The target is the Spo0A C-terminal domain-containing protein, named for the sporulation initiation factor, from Lachnospiraceae.

Target sequence: MVSNDIHAMLYSVGVSQCYRGYDYFITAISMIMEDSRKLHNIQREVYRPIAEQNNTSVQNVEKDIRTIRNVIMRNGGADMLEEMTGCRFRHENMPYPKEIIEIFAKYCKRIAEKP

Starting minibinder: SEEEDEAIFAKMDPATKKEIKAFFREQLEPAMKRAGLSEAEKERVLKALDRPARTMRLYRRFSVREGLSSEEIWEKIAEALAQ

This is the structural model for those sequences.
Amino acid sequence: MVSNDIHAMLYSVGVSQCYRGYDYFITAISMIMEDSRKLHNIQREVYRPIAEQNNTSVQNVEKDIRTIRNVIMRNGGADMLEEMTGCRFRHENMPYPKEIIEIFAKYCKRIAEKP
Amino acid sequence: SEEEDEAIFAKMDPATKKEIKAFFREQLEPAMKRAGLSEAEKERVLKALDRPARTMRLYRRFSVREGLSSEEIWEKIAEALAQ
Repeated sequence: MVSNDIHAMLYSVGVSQCYRGYDYFITAISMIMEDSRKLHNIQREVYRPIAEQNNTSVQNVEKDIRTIRNVIMRNGGADMLEEMTGCRFRHENMPYPKEIIEIFAKYCKRIAEKP
Repeated sequence: SEEEDEAIFAKMDPATKKEIKAFFREQLEPAMKRAGLSEAEKERVLKALDRPARTMRLYRRFSVREGLSSEEIWEKIAEALAQ
């Protein structure tokens, strides 16, 4: 289950529920929290189930999630991702959408496991 | 910079801007009460939501700090905005 802190983190970088990709992104995070092996084939294991559930194409899900990545990076998200991972992300070193999904999934697991 | 972040925010689609402001207000109103802010301080916090880029930046900075609860994060933001 994705924590309420993730919703606030997304809003802090300009990602709101007005984006079609918002729910796709949250669902993707949840799926990777449950089974990180799905990262090995994210299109088949994550995007396709989401597309089927939403009566749309894998390509549309992928495009909408890429839009989420772009919004995050445009609104100061690189600093937040660096704090979460220790890795510096910049315009010339843009993280792939699945990398951001992985980062948030690992973060959610860490905060859920704290005493 | 805050000015650059506000310009980026201003270019966002109106529904998205409204949703962000509404969400921040929903988090900050209880936080101001928990922090014991004066009525003048509460007015400054709520006025800061007209230009929410600072709130966004503060949240990003505080959210990754170890040991802060969600409630503590919003209290610290409310206190910072009240100054």

Nothing here has been assayed: all structures and all effects on binding are a model's predictions.

The first mutant, Ile20→Glu, reads as a large predicted loss for binding against the starting design, which serves as the template. In the binder's second helix, Ile20 rests against Gly14 in a target loop. With glutamate there, no reliable complex emerges. Glycine has no side chain to pair with a charge, so this spot probably suits a nonpolar surface better.

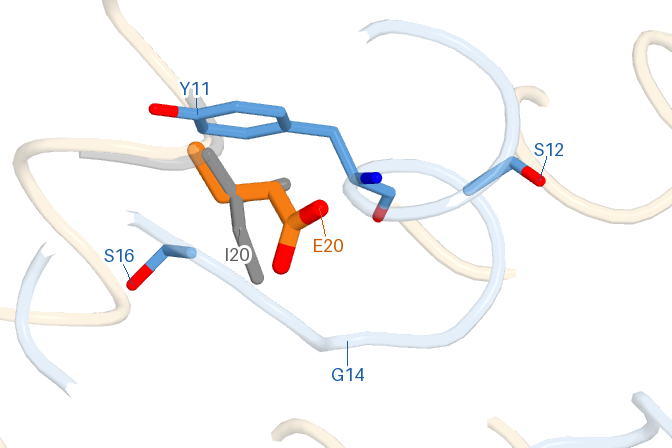
Ile20→Glu, laid onto the template's pose near target Tyr11, Ser12, Gly14 and Ser16, with the old side chain gray, the new one orange and target residues blue. Each close-up shows one of several predicted models, with close polar atoms joined by dashes; the discussion ignores those that don't recur across predictions.

Mutant Glu19→Arg, modelled against the target, shows a steep loss in affinity. The neighboring Glu19 lies along the same target loop, hydrogen-bonding to Ser16 and to the backbone of Gln17 and Cys18. Arginine turns an acceptor of hydrogen bonds into a longer, positively charged donor. The model cannot place this binder with confidence, which suggests that the loop prefers an acceptor.

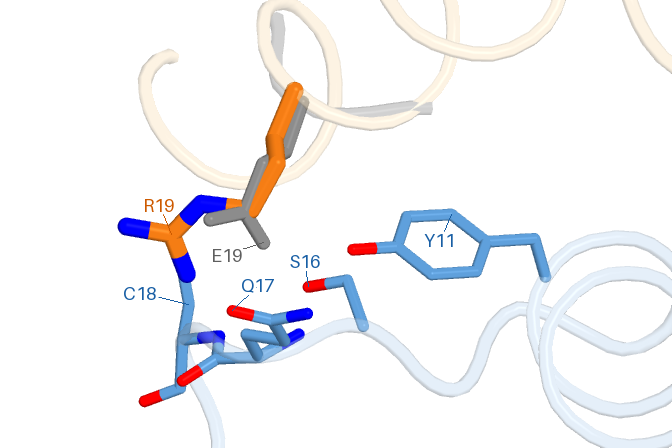
Glu19→Arg, overlaid on the template's pose, with target Tyr11, Ser16, Gln17 and Cys18.

For Arg60→Lys, the model expects binding to fall sharply. From the binder's fourth helix, Arg60 hydrogen-bonds to the backbone of target Ser12 and Asn75 and lies against Val13, Gly76 and Met80. Lysine keeps the charge, yet yields no trustworthy pose. The likely difference is arginine's broad, flat guanidinium group, which can donate hydrogen bonds in several directions at once.

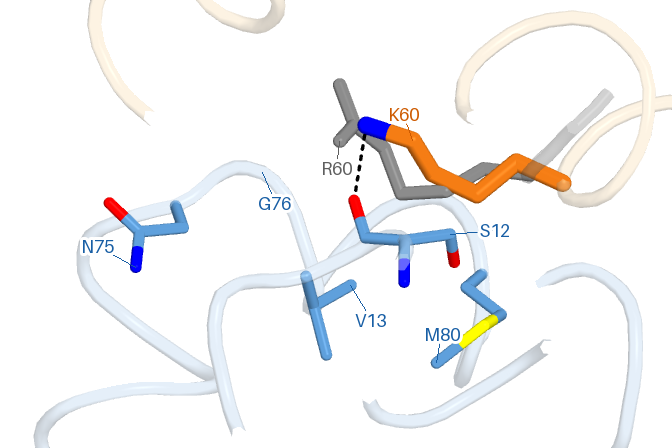
Arg60→Lys with target Ser12, Val13, Asn75, Gly76 and Met80.

The binder bearing Thr16→Leu is predicted to hold the target far less well than the template does. Thr16, in the second helix, only grazes target Gly14, Ser16, Cys18 and Tyr19. The leucine mutant has no dependable bound arrangement. Leucine is longer and branches farther from the backbone, so it may demand more room than this loop offers.

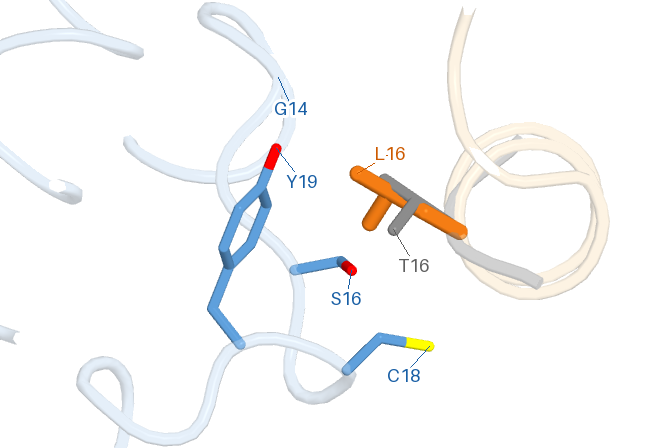
Thr16→Leu, set onto the template's pose, beside target Gly14, Ser16, Cys18 and Tyr19.

Ile8→Glu + Gly67→Leu pushes predicted binding far downward. Both positions are peripheral: Ile8, in the binder's first helix, brushes target Arg74 and Asn75, while Gly67, in a loop, hardly reaches target Lys114. Such faint contacts do not explain why a convincing pose disappears. Either swap might disturb the binder's own fold.

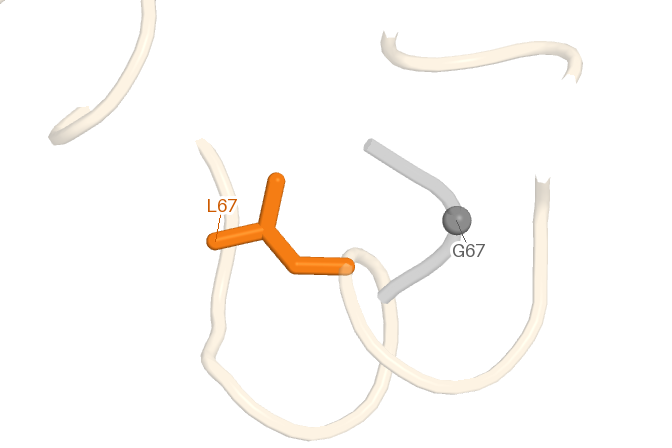
Gly67→Leu, with no target residue near enough to be drawn.

With Thr16→Val, predicted affinity improves over the template. Valine has nearly the shape of threonine, with a methyl in place of the hydroxyl, and it turns a glancing approach into packing against target Cys18 and Tyr19. Set beside the leucine result, this suggests that the site rewards nonpolar surface without added bulk. This mutant becomes the template.

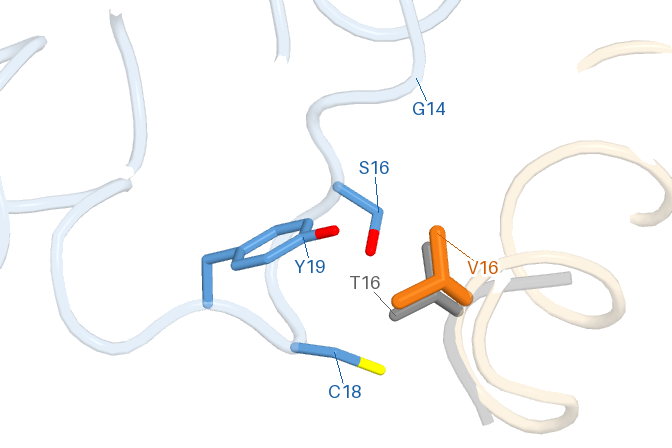
Thr16→Val with target Gly14, Ser16, Cys18 and Tyr19.

Phe23→Met + Tyr59→Phe amounts to a heavy predicted loss for binding. In the second helix, Met23 still touches target Ala8 and Tyr11, as the ring did. In the fourth, Phe59 keeps target Ala8 and Met9 but trades Ser12 for Asp5.

The whole binder shifts. Although it picks up contacts elsewhere, including a hydrogen bond from its Ser70 to target Asp5, Val16 leaves target Cys18 and Tyr19, and Glu19 loses its bond to target Ser16. The weakened hold on the loop may be the cost, though neither swap can be singled out.

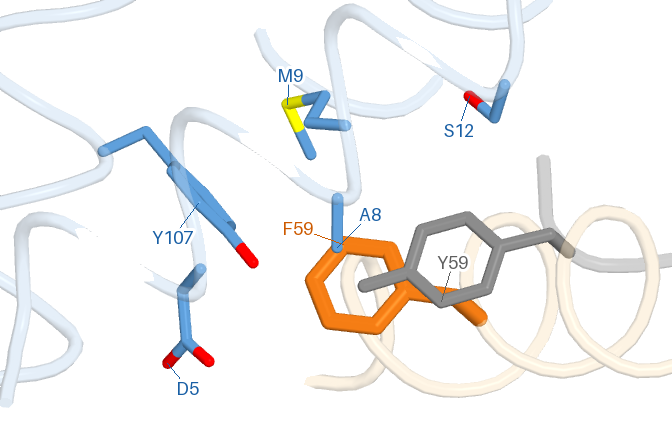
Tyr59→Phe with target Asp5, Ala8, Met9, Ser12 and Tyr107.

Mutant Val16→Ser + Ser63→Asn shows a large computed loss in affinity. The binder's new serine hydrogen-bonds to target Ser16 but gives up the packing on Cys18 and Tyr19. In the fourth helix, Asn63 touches target Met9 and bonds to Tyr107, which Ser63 reached through a backbone hydrogen bond. Arg60 also comes away from target Gly76. The new polar contacts apparently fail to repay the lost packing, although the two swaps are not separated.

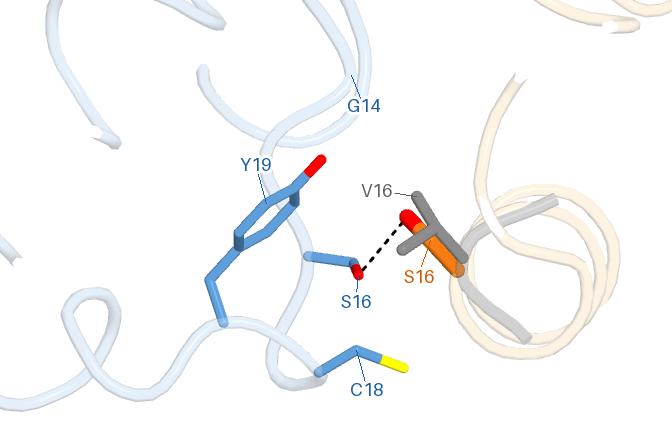
Val16→Ser with target Gly14, Ser16, Cys18 and Tyr19.

For Phe23→His + Val64→Thr, binding is expected to drop steeply. In the template, Phe23 covers target Ala8 and Tyr11, and Val64, in the fourth helix, leans on target Glu83 and Met84. Both swaps roughly preserve shape while adding polar atoms, and no credible complex results. Either patch, or both, may resist giving up a hydrophobic partner.

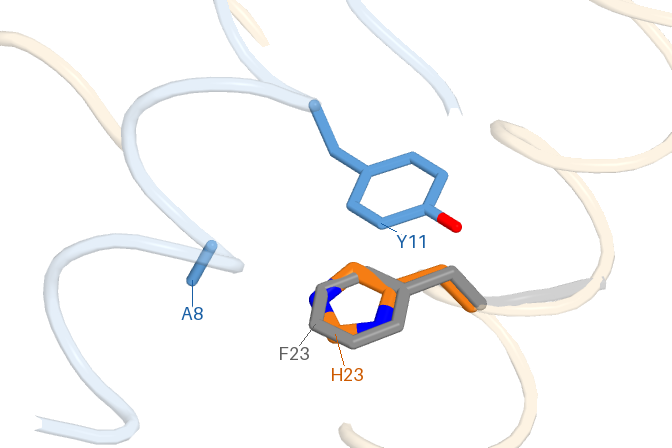
Phe23→His, superimposed on the template's pose, with target Ala8 and Tyr11.

The binder bearing Phe23→Met + Arg60→Tyr is modelled as holding the target much more weakly than the template, and its placement is uncertain. Methionine removes the ring facing target Tyr11. Tyrosine has neither the charge nor the multiple donors that Arg60 offers to the backbone of target Ser12 and Asn75. Given the lysine result, losing arginine could be enough, but the methionine may contribute.

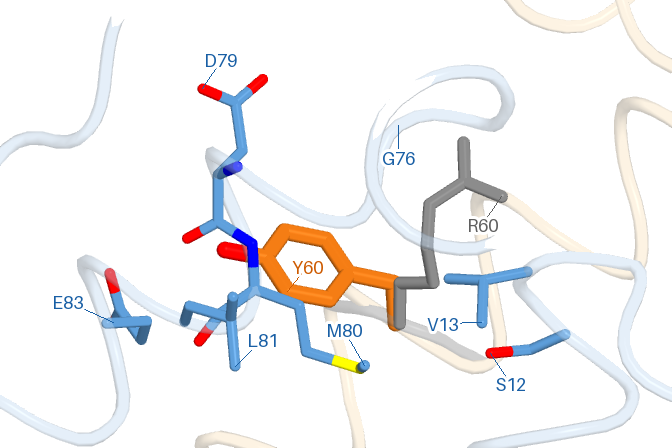
Arg60→Tyr, laid onto the template's pose, among target Ser12, Val13, Gly76, Asp79, Met80, Leu81 and Glu83.

Phe23→Pro drives predicted binding sharply downward and leaves no reliable pose. Proline takes away the broad surface that meets target Ala8 and Tyr11. It also lacks the backbone NH needed for helical hydrogen bonding, so it may distort the helix that presents Val16, Glu19 and Ile20 to the target.

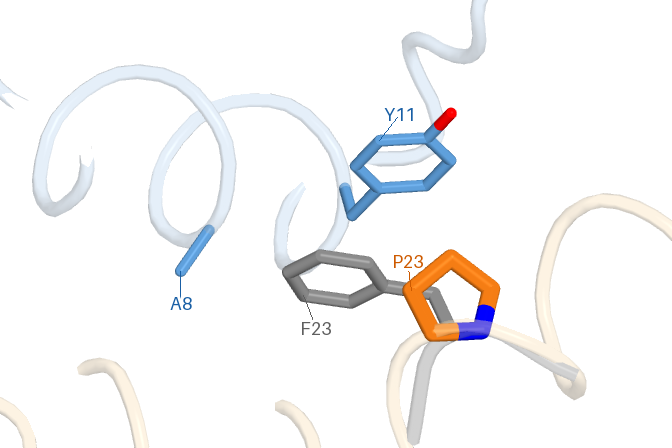
Phe23→Pro, overlaid on the template's pose, with target Ala8 and Tyr11.

With Arg60→Ser, predicted affinity is greatly diminished versus the template. The model finds no convincing way to dock this mutant. Serine can hydrogen-bond, but it is probably too short to span the target backbone at Ser12 and Asn75 or to cover Met80. Together with lysine, it points to a need for both arginine's reach and its head group.

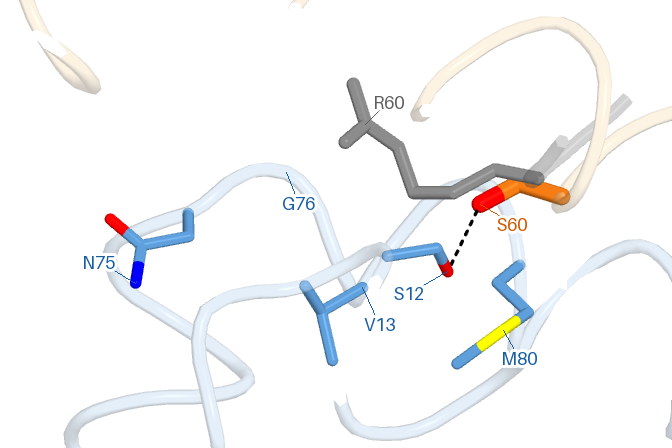
Arg60→Ser with target Ser12, Val13, Asn75, Gly76 and Met80.

Ala15→Met + Phe23→Ile comes out as a severe predicted loss for binding, with no dependable complex. Ala15, in the second helix, only skims target Cys18, and methionine adds bulk there. Isoleucine keeps position 23 hydrophobic but replaces the flat ring on target Ala8 and Tyr11 with a branched chain. Every mutant so far that lacks this ring fares poorly, hinting that its shape matters, though only proline was tried alone.

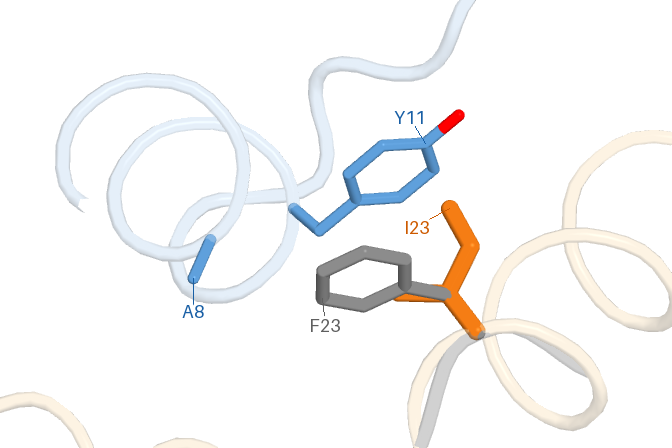
Phe23→Ile, set onto the template's pose, with target Ala8 and Tyr11.

Mutant Val16→Ile, modelled against the target, shows a loss in affinity. Isoleucine meets the same target residues as valine, Cys18 and Tyr19, and the differences appear farther off. Binder Tyr59 gains a hydrogen bond to the backbone of target Asp5, while Arg60 loses its bond to the backbone of Asn75. One extra carbon may be enough to alter how the binder sits, so valine stays.

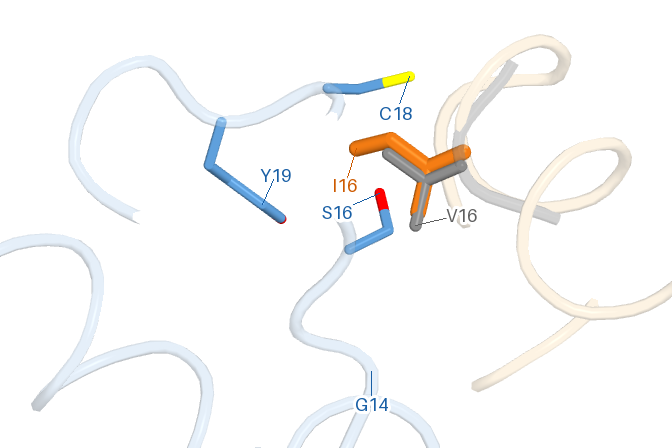
Val16→Ile with target Gly14, Ser16, Cys18 and Tyr19.

For Glu19→Asp + Val64→Ile, the model expects binding to rise. The shorter aspartate keeps the hydrogen bonds to target Ser16 and the Gln17 backbone. It gives up the one to the Cys18 backbone, but now touches and bonds to Tyr11. Ile64 retains target Glu83 and Met84 and extends to Met9 and Met80, whose flexible nonpolar side chains suit a larger hydrocarbon partner.

Nearby, binder Ile20 gains target Tyr11 and Arg65 reaches Glu83, while Met12, Val16 and Arg60 lose packing on target Gly14, Cys18 and Ser12, respectively. Either swap could account for the gain, and both pass into the new template.

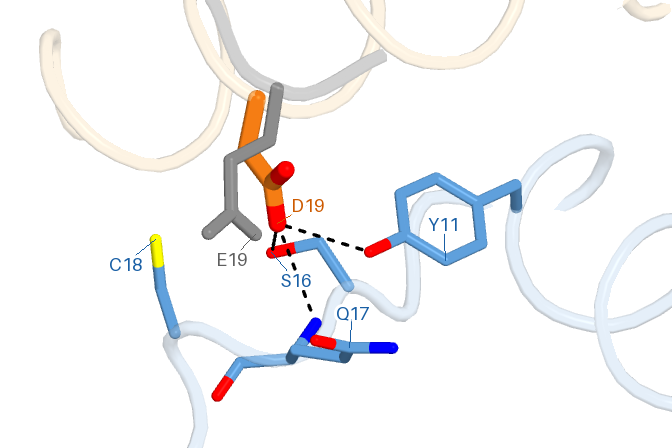
Glu19→Asp with target Tyr11, Ser16, Gln17 and Cys18.

The binder bearing Phe24→Ile is predicted to grip the target far less well than the template. Phe24, in the second helix, lies against target Tyr11, whereas isoleucine makes no lasting contact with the target. Asp19 also loses Tyr11 and its bond to the Gln17 backbone, and fresh contacts with target Gly14 and Asn75 do not compensate. The ring seems to help seat Tyr11 where the aspartate can engage it.

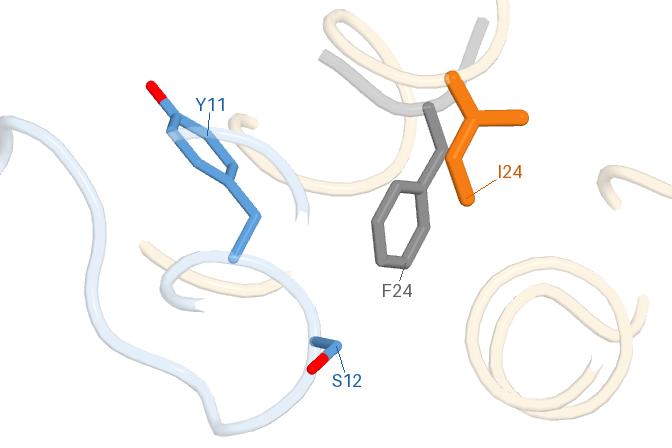
Phe24→Ile with target Tyr11 and Ser12.

Val16→Leu sends predicted binding steeply downward. In this template Val16 rests on target Tyr19 alone, while leucine spreads over Gly14, Ser16 and Cys18 as well. Yet Asp19 again parts from target Tyr11 and loses its bond to the Gln17 backbone. The larger side chain probably crowds the loop, buying extra contact at the expense of well-placed hydrogen bonds.

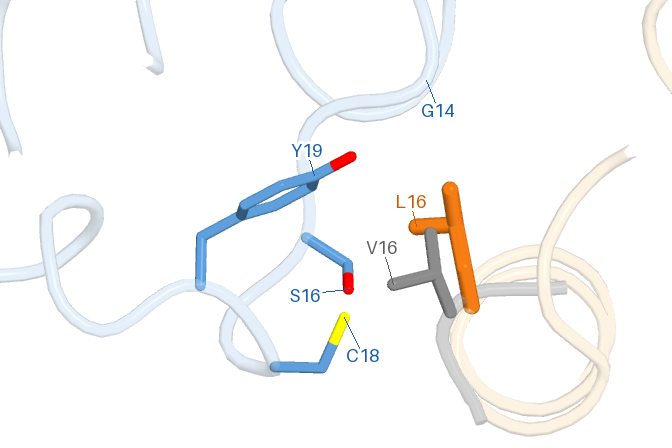
Val16→Leu with target Gly14, Ser16, Cys18 and Tyr19.

With Asp19→Gln + Met56→Gln, computed affinity falls far below the template's, and no pose can be trusted. Gln19 lengthens and neutralizes the side chain that bonds to target Tyr11, Ser16 and Gln17. In the fourth helix, Gln56 puts a polar amide where methionine lies on target Ser12 and Val13. The result fits a preference for an acid at 19, though the swap at 56 could equally be responsible.

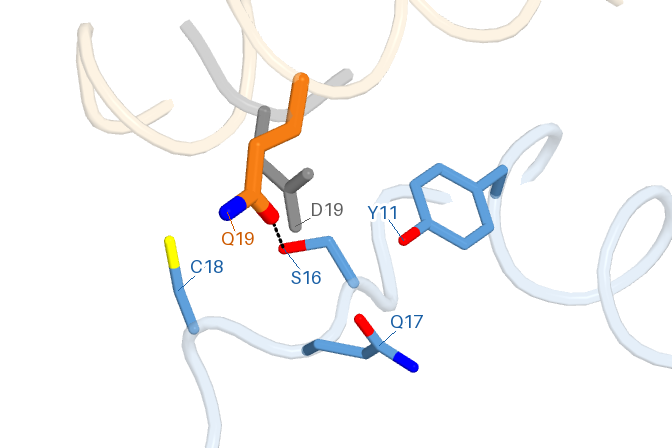
Asp19→Gln, superimposed on the template's pose, with target Tyr11, Ser16, Gln17 and Cys18.

Ile73→Thr reads as a predicted gain for binding. Position 73 lies in the binder's fifth helix, and neither residue keeps steady contact with the target. Elsewhere, Met12 regains target Gly14 and Phe23 reaches His7, while Arg60 slips off Val13 and Ile64 off Met84. These exchanges do not clearly explain the gain, which may come from a small adjustment within the binder. The swap is kept.

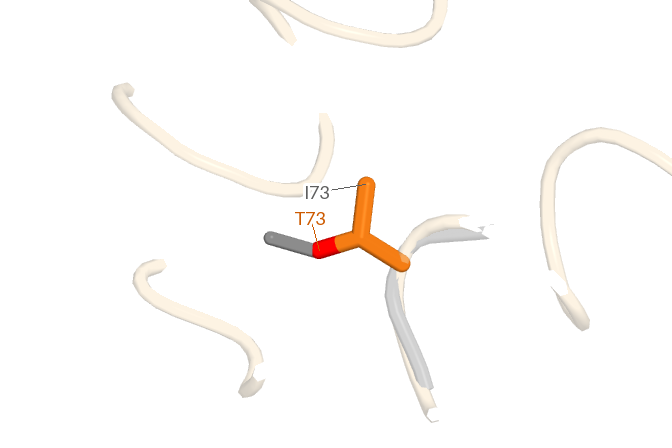
Ile73→Thr, with no target residue close enough to be shown.

The best design overall carries Thr16→Val + Glu19→Asp + Val64→Ile + Ile73→Thr. It is predicted to bind far better than the starting design, and its interface is modelled with confidence.

Final minibinder: SEEEDEAIFAKMDPAVKKDIKAFFREQLEPAMKRAGLSEAEKERVLKALDRPARTMRLYRRFSIREGLSSEETWEKIAEALAQ

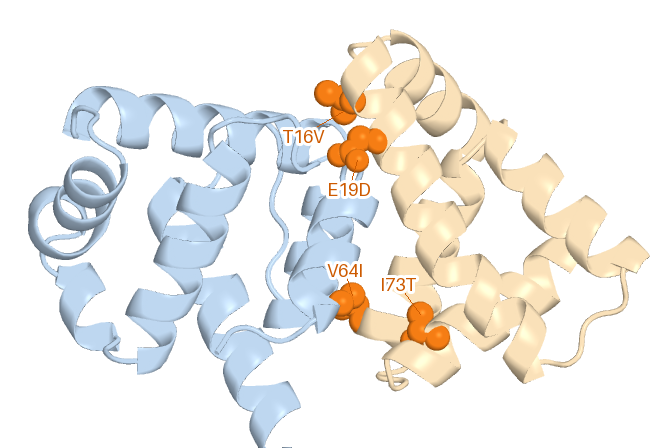
The whole final complex, with the target pale blue, the binder pale orange and the side chains that differ from the start as orange spheres.

The predictions favor a binder that holds this target with two helices. On the second helix, they favor a compact nonpolar valine at 16 against target Tyr19, and an acid at 19, with aspartate bonding to target Tyr11, Ser16 and the Gln17 backbone. Hydrophobic Ile20 covers target Gly14 and Tyr11, and the rings of Phe23 and Phe24 also gather around Tyr11.

On the fourth helix, they favor arginine at 60, bonded to the backbone of target Ser12 and lying on Gly76 and Met80. Met56 and Tyr59 cover the surface around target Ser12, and Ile64 meets Met9, Met80, Glu83 and Tyr107, although these positions were changed only in paired swaps. Arg65 adds a salt bridge to target Glu83, and threonine is preferred to isoleucine at 73, away from the interface.

The predictions disfavor anything bulkier than valine at 16, a positive charge at 19, a negative charge at 20, loss of either phenylalanine ring, and replacement of Arg60, even by lysine. Added contact is favored only when it leaves the binder well seated on the target loop from Gly14 to Tyr19.